Designing an antibody Fv against transcription elongation factor 1 homolog

A tyrosine on one of the target's strands is the landmark of this site on eukaryotic transcription elongation factor 1 homolog. The starting Fv gathers CDR-H3 around it, while CDR-L3 reaches a neighbouring acidic strand and a helix. All structures and outcomes here come from a predictive model, so real binding may differ.

Target: MGKRKSKRKAPTKAKAVMPLDTQFNCPFCNHERVCEVKMDREKNVGYISCRVCSEDFQTNINYLSEPIDVYSDWVDACEQANNA

Starting Fv: VH: QVQLVQSGAEVKKPGSSVKVSCKASGGLFDDDIIGWVRQAPGQGLEWVGSVVLSSGVANYARKFQGRVTITADKSSNIAYMELTSLRFEDTAVYYCARVLKEYDEEIDFIFHHGMDVWGQGTTVTVSS VL: QSALTQPPSASGSPGQSVTISCTGTYNDMRNNNYLSWYQQHAGKVPKLMIFEVSKRPSGVPDRFSGSKSGNTASLTVSGLQAEDEADYYCSSRDLTRLIYVFGGGTKLTVL

In silico complex, binder last:
């Protein structure tokens, strides 16, 4: 099926030099450390997905955003969806 | 090529249950997702829910929560959808379909889009 | 309670172009690129024609094109042919979960 390639500029060294926790517990299947965040600082979008249940999310980020902010946005969105 | 073959038509009474099977031939990957979509006579398409084949984790549309159970048997490549407490309005063609995956190499992320491979459909008729 | 609104019918003569609209909320459309279009001939299974707003799966002719502006997505069928007569459904995938919403469908008639 559809795999596509896209071209992106590599970020400068800020994230590559200092490792940050990019793995989180899944809000849907509750498995530990199965959700990984990817930060696209060229497009200012953060992505997160669960390797177990395949649920995912994306949200806008800025230069101050960190992986935990993407995860927090996802958790908040899940709570809003459950209350709707 | 992947093909999805569904079980045959069912005629059921109100209040009963139906379980539809969807067998993949040609192979699916462990992380493939099988969705279920129904279409009542003369009506549009409606999402029922999905299952991830490898984990068996299911997701249901709010309308069907509590009445539907979607499961998978990874060893046989069969997904199942069971709908309970059947009503006349559950009369429809029920399709299984594979969710299209698209891998982005630059961000190392898999996107899930629409349904690219569809089963032939299973007609479920709820009649007294 | 999101719904994708499509006109119930559309028509065109062979060789013309027809555009089918699909209007949703901000979360279903403007802020969301998980948008697909399906073609369904009478008595047949749906076929994916467009995904990610404007991308075509292999085997779909380039006379089928998709776009989005604001809260409205559009499917344009150019060089209309008799076999294009079918029902067309738009669909949006939720940004938070793997849950899909479909439009009510548009019956395209080739005159």
């Amino acid at each position: 099926m559809g795999k596509r390639k896209s071209k992106r500029k590599a970020p400068t060294k800020a994230k590559a030099v200092m490792p940050l926790d990019t793995q989180f517990n899944c809000p849907f299947c509750n498995h530990e450390r199965v959700c990984e965040v990817k930060m696209d600082r060229e497009k200012n979008v953060g992505y997160i997905s669960c390797r177990v249940c395949s649920e995912d999310f994306q949200t806008n980020i800025n230069y101050l955003s960190e992986p935990i902010d993407v995860y927090s946005d996802w958790v908040d969105a899940c709570e809003q969806a459950n209350n709707a | 090529q992947v093909q999805l073959v569904q079980s045959g038509a069912e005629v059921k009474k109100p209040g009963s249950s139906v379980k539809v099977s969807c067998k993949a031939s040609g192979g699916l990957f462990d992380d493939d997702i099988i969705g279920w979509v129904r279409q009542a006579p003369g009506q549009g398409l409606e999402w029922v829910g999905s299952v991830v084949l490898s984990s068996g984790v299911a997701n249901y549309a709010r309308k069907f929560q509590g009445r539907v159970t979607i499961t998978a048997d990874k060893s046989s490549n069969i997904a199942y959808m069971e709908l309970t407490s059947l009503r006349f309005e559950d009369t429809a063609v029920y399709y299984c379909a594979r969710v299209l995956k698209e891998y982005d190499e630059e961000i190392d992320f898999i996107f899930h889009h629409g349904m690219d491979v569809w089963g032939q459909g299973t007609t479920v008729t709820v009649s007294s | 309670q999101s719904a994708l609104t499509q006109p119930p019918s559309a028509s065109g003569s062979p060789g013309q172009s027809v555009t089918i609209s699909c209007t949703g909320t901000y979360n279903d459309m403007r802020n969301n690129n998980y948008l697909s279009w399906y073609q369904q001939h009478a008595g047949k299974v749906p076929k994916l024609m467009i995904f990610e707003v404007s991308k075509r799966p292999s085997g779909v002719p380039d006379r089928f094109s998709g776009s989005k502006s604001g809260n409205t997505a559009s499917l344009t069928v150019s060089g209309l042919q008799a076999e294009d007569e079918a029902d067309y459904y738009c669909s949006s995938r939720d940004l938070t979960r793997l849950i899909y919403v479909f439009g009510g469908g548009t019956k395209l008639t080739v005159l």

Numbering is sequential along each chain. Binder residues are labelled VH or VL, and unlabelled residues belong to the target. Each trial is compared with the template, meaning the best design so far.

Trial 1. With VH D31T in CDR-H1 and VH D108N in CDR-H3, the Fv is expected to be a much weaker binder. VH D108 packs against K38 and forms a salt bridge with it, whereas the neutral asparagine only grazes it. VH position 31 brushes S54 either way. The pose shifts, and neither substitution can be blamed alone.

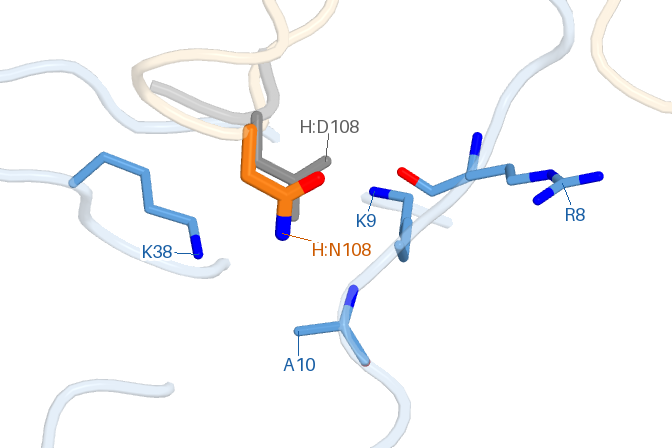
VH D108N near target K38 and R8 to A10, with the old side chain gray, the new one orange and target residues blue. Throughout, dashed lines are the polar contacts of just the one model drawn; some don't hold up in repeat predictions, and the text doesn't count them.

Trial 2. VH E106I and VH D108Q, both in CDR-H3, rank about level with the template, which stays. VH position 106 has no stable contact before or after, and the glutamine gives up the K38 salt bridge. That bridge therefore seems dispensable, unless the isoleucine somehow compensates.

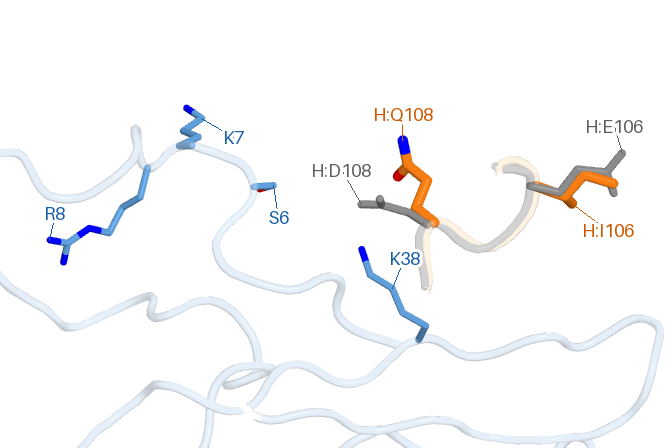
VH E106I and VH D108Q with target S6, K7, R8 and K38.

Trial 3. Pairing VH K101M in CDR-H3 with VL R97K in CDR-L3 scores far below the template. The methionine adds only a glancing contact with K5. The lysine still rests on F28 but loses the arginine's salt bridge to E55, and the pose moves. Positive charge alone may not replace arginine's reach and broad hydrogen-bonding group, though the VH substitution could also contribute.

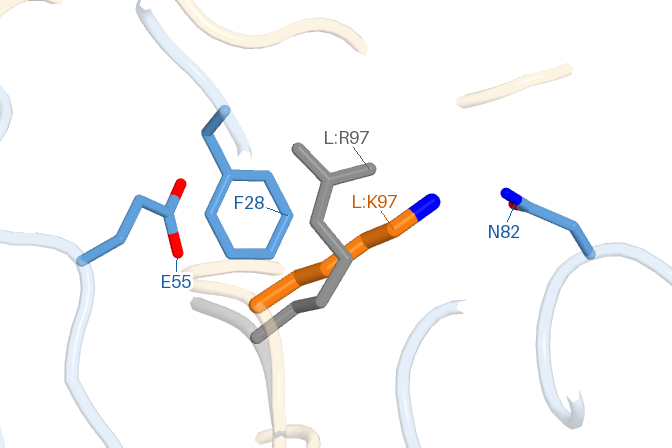
VL R97K with target F28, E55 and N82.

Trial 4. VH D108R together with VL E52Y in CDR-L2 ranks far lower. The model finds no reliable pose, so new contacts cannot be read. VL E52 has no steady partner in the template, but VH D108 faces K38, where an arginine would plausibly be repelled.

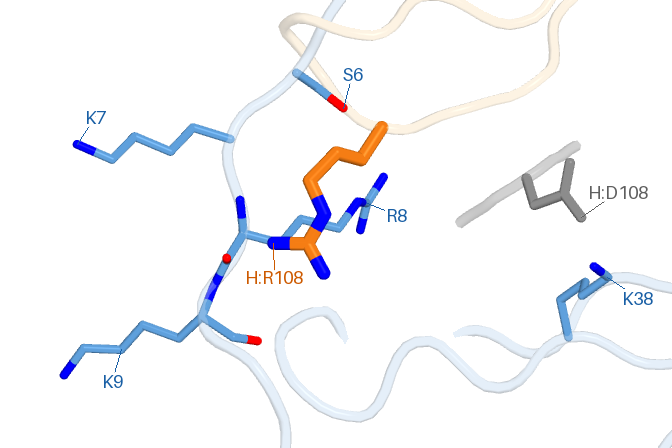
VH D108R overlaid on the template's pose, with target S6 to K9 and K38.

Trial 5. A much weaker binder is predicted for VL R93F plus VL R97E in CDR-L3. In the template these arginines pair with D56 and E55, respectively. The variant removes both positive charges and puts a negative one by the acidic strand, which may be why it has no dependable pose.

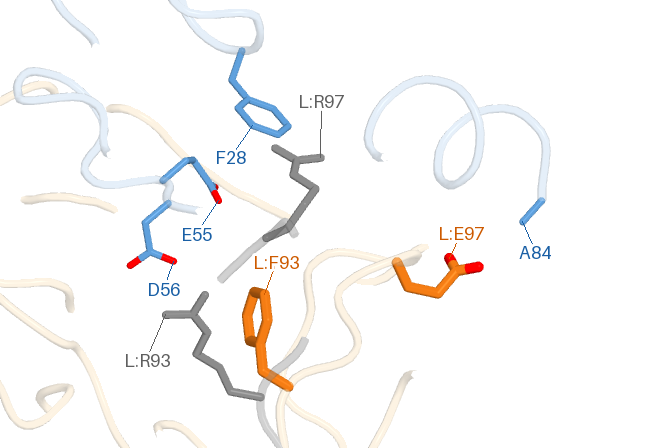
VL R93F and VL R97E overlaid on the template's pose, with target F28, E55, D56 and A84.

Trial 6. VH H112L in CDR-H3 scores above the template. The histidine only skims S54 and D56, while the leucine packs against S54. A nonpolar branched side chain probably fits this edge of the strand more snugly. As a lone substitution it earns the credit, and it joins the template.

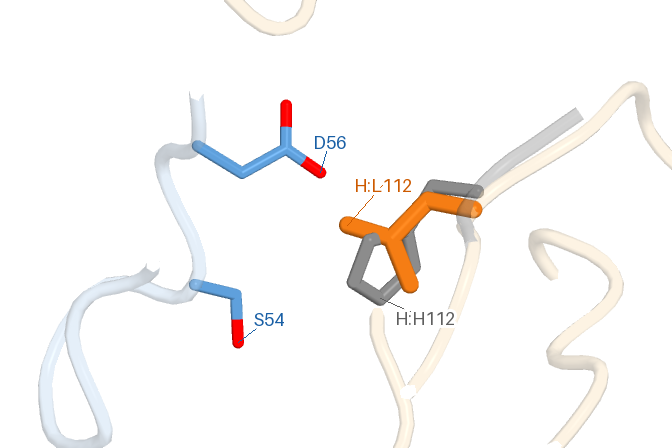
VH H112L with target S54 and D56.

Trial 7. Combining VL Y34V in CDR-L1 with VL R93H drops the design far below the template. The tyrosine's hydrogen bond to Q58 is impossible for valine, and a shorter, mostly neutral histidine is a poor stand-in for the arginine on D56. Either could matter, but the variant's pose is too uncertain to inspect.

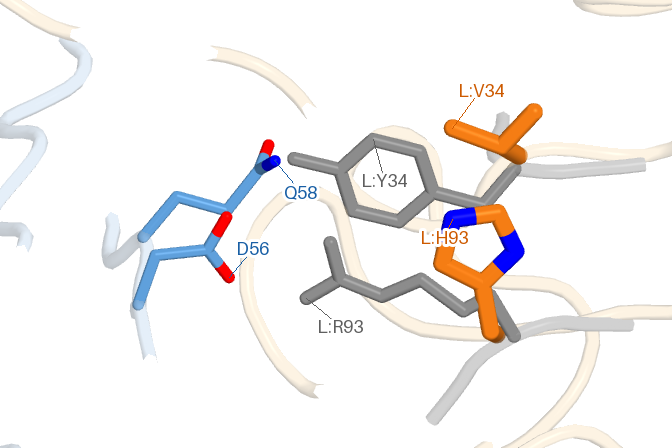
VL Y34V and VL R93H overlaid on the template's pose, with target D56 and Q58.

Trial 8. VH E106S leaves the ranking essentially unchanged and is not kept. Neither glutamate nor serine holds a steady contact, so removing this negative charge appears to do little by itself.

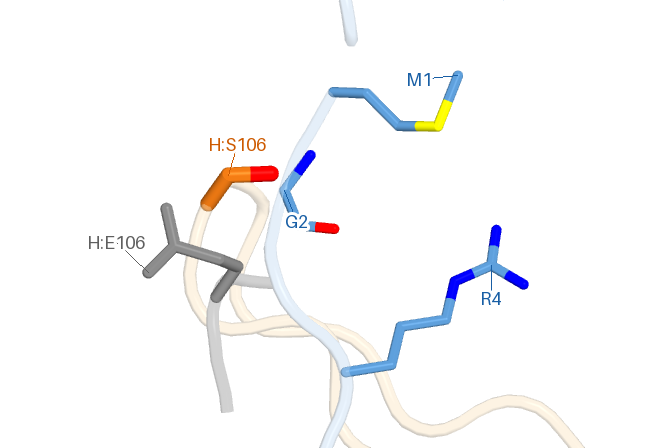
VH E106S with target M1, G2 and R4.

Trial 9. VH D108F with VL Y34M is expected to bind far more weakly. The phenylalanine hardly reaches K38, the methionine loses the hydrogen bond to Q58, and VL T96 comes away from C78. Since trial 2 tolerates losing the K38 bridge, the bulky ring or the missing tyrosine is the likelier cause.

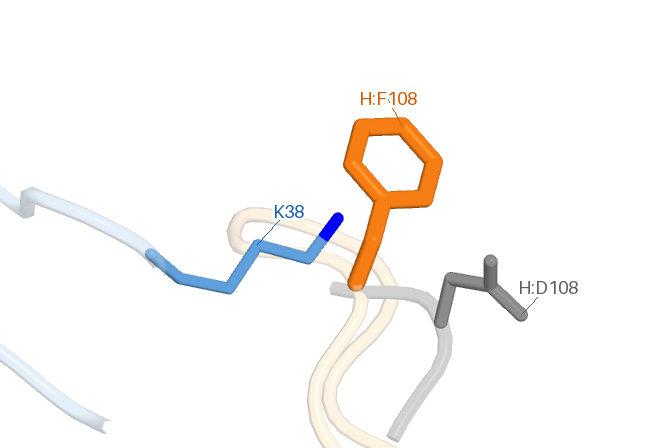
VH D108F with target K38.

Trial 10. VH E106R and VL T96V, in CDR-H3 and CDR-L3, rank higher. Where glutamate has no partner, arginine forms salt bridges with D40 and E42 and packs on E42, despite the like charge of K43 nearby. The valine keeps threonine's packing on the helix at A77 and C78 and adds F57, suiting a nonpolar patch. Backbone hydrogen bonds from VL T96 to W74 and from framework VH R62 to A81 disappear. Either substitution may drive the gain, and both enter the template.

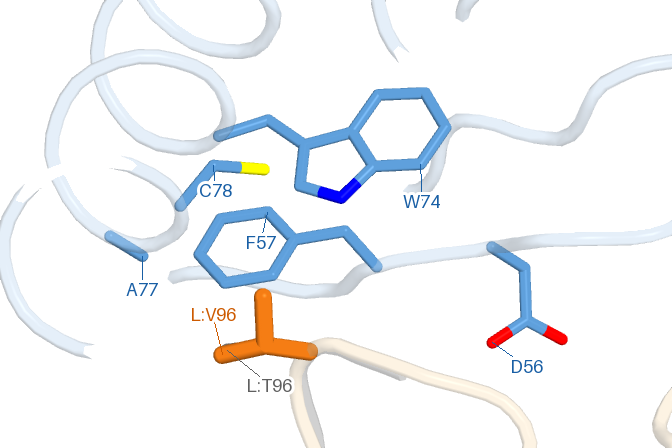
VL T96V with target D56, F57, W74, A77 and C78.

Trial 11. VH F111M in CDR-H3 scores below the template. Methionine still packs on Y47, but a flexible chain probably matches that ring less well than phenylalanine does. Elsewhere, VL Y34 trades its hydrogen bond to Q58 for simple packing.

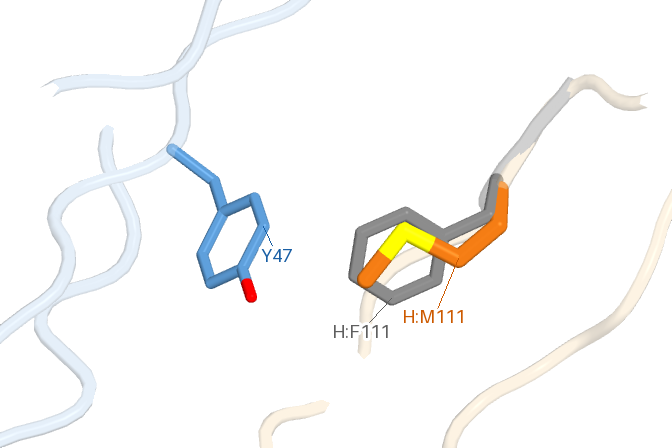
VH F111M with target Y47, the template overlaid on the new pose.

Trial 12. With VH D32L in CDR-H1 and VL L95W in CDR-L3, the Fv is expected to be a stronger binder. VH position 32 has no steady contact in either form. VL L95 barely meets D56 and F57, whereas the broad tryptophan ring packs on F57 and A77, making it the likelier, though unproven, contributor. The neighbours rearrange: VL N31 and VL N33 engage Q58 as VL Y34 loses its hydrogen bond there, VL L98 replaces VH L112 in packing on S54, and VL V96 leaves F57. Both substitutions are carried forward.

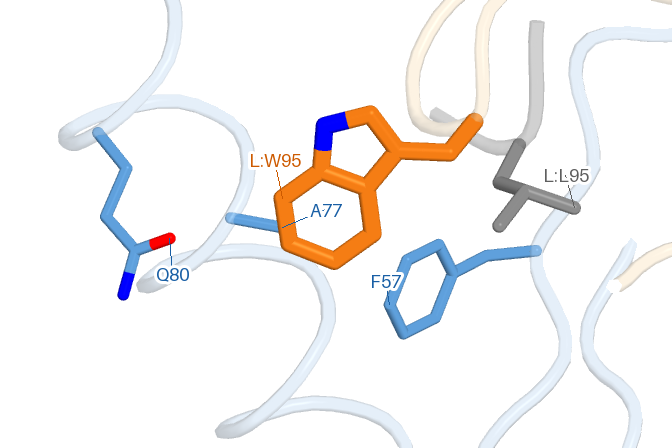
VL L95W with target F57, A77 and Q80.

Trial 13. VH F111V plus VL R97N ranks far lower. The small valine loses Y47, and the asparagine abandons F28 and E55, only brushing A81. VL R93 picks up a bridge to E55 and VL L98 reaches F28, but packing on V52, K38 and A77 loosens. Shortening both side chains apparently costs more than their neighbours recover.

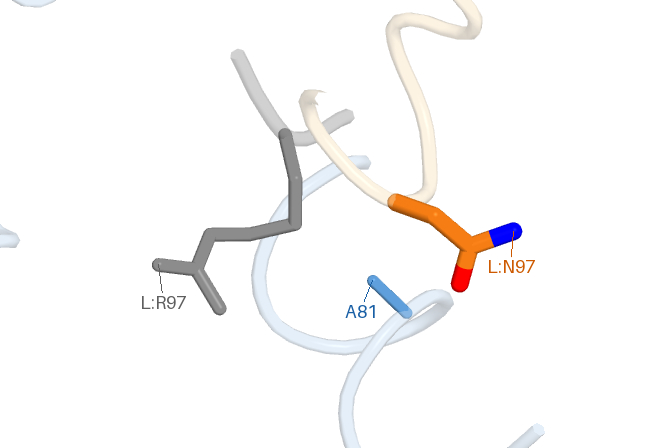
VL R97N with target A81, the template overlaid on the new pose.

Trial 14. The variant with VH F109L in CDR-H3 and VL W95N scores well below the template, a large drop. The phenylalanine spans K38, Y47, I48 and S49, while leucine keeps only K38 and Y47. The asparagine swaps packing on F57 and A77 for hydrogen bonds to D56, and VL R93 moves from D56 to E55. The new polar contacts seem a poor return for the lost aromatic surface.

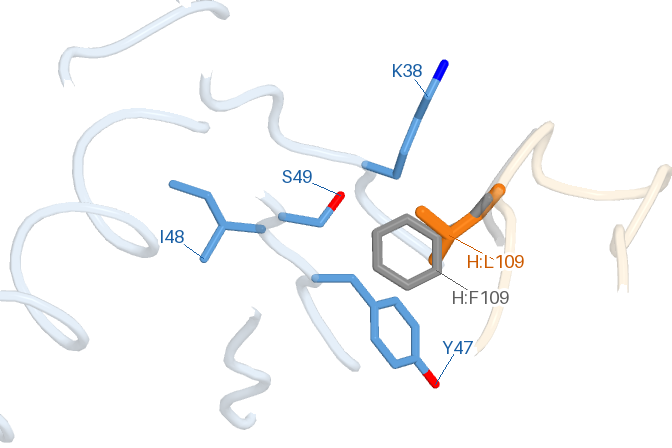
VH F109L with target K38, Y47, I48 and S49.

Trial 15. VH S55A in CDR-H2 with VH L112M is predicted to be a weaker binder. Alanine lacks the hydroxyl that bonds to the V52 backbone, and it barely contacts that residue. The methionine gains packing on S54 and D56, and VL W95 reaches Q80, so the lost hydrogen bond is the more obvious suspect.

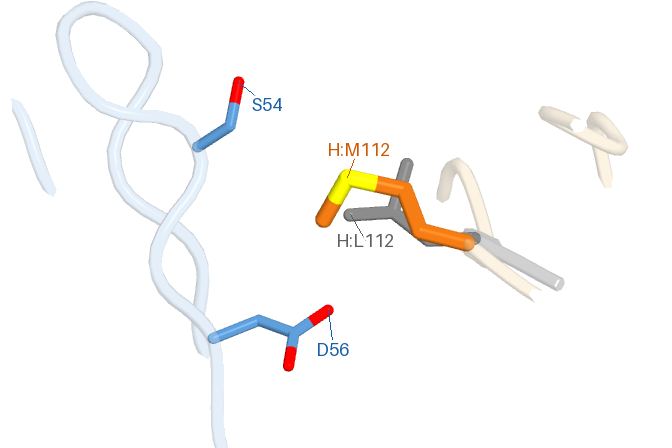
VH L112M with target S54 and D56.

The best design is the template from trial 12, carrying VH D32L, VH E106R, VH H112L, VL L95W and VL T96V. It ranks far above the start, with a confidently modelled interface.

Final Fv: VH: QVQLVQSGAEVKKPGSSVKVSCKASGGLFDDLIIGWVRQAPGQGLEWVGSVVLSSGVANYARKFQGRVTITADKSSNIAYMELTSLRFEDTAVYYCARVLKEYDERIDFIFLHGMDVWGQGTTVTVSS VL: QSALTQPPSASGSPGQSVTISCTGTYNDMRNNNYLSWYQQHAGKVPKLMIFEVSKRPSGVPDRFSGSKSGNTASLTVSGLQAEDEADYYCSSRDWVRLIYVFGGGTKLTVL

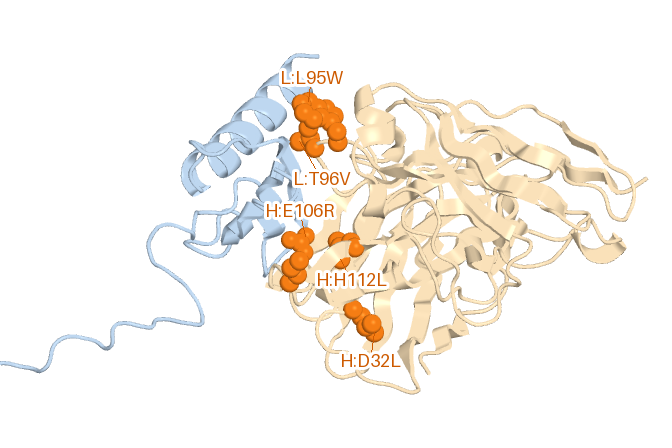
The final complex, with the target pale blue, the binder pale orange and side chains that differ from the start as orange spheres.

For this target, the predictions favor aromatic rings at VH 109 and VH 111 around Y47, and nonpolar bulk at VL 95 and VL 96 against F57, A77 and C78. They favor arginines facing the acidic patches: VL 93 at D56, VL 97 at E55 and VH 106 at D40 and E42. Leucine suits VH 112 near S54, and the hydrogen bonds from VH S55 to the V52 backbone and from VL Y34, now to D56, look worth keeping. Aspartate fits VH 108 beside K38, although glutamine appears tolerable. Much of this rests on paired substitutions, but the patterns to avoid are shrinking the aromatics, replacing the CDR-L3 arginines, and putting a positive or bulky side chain opposite K38.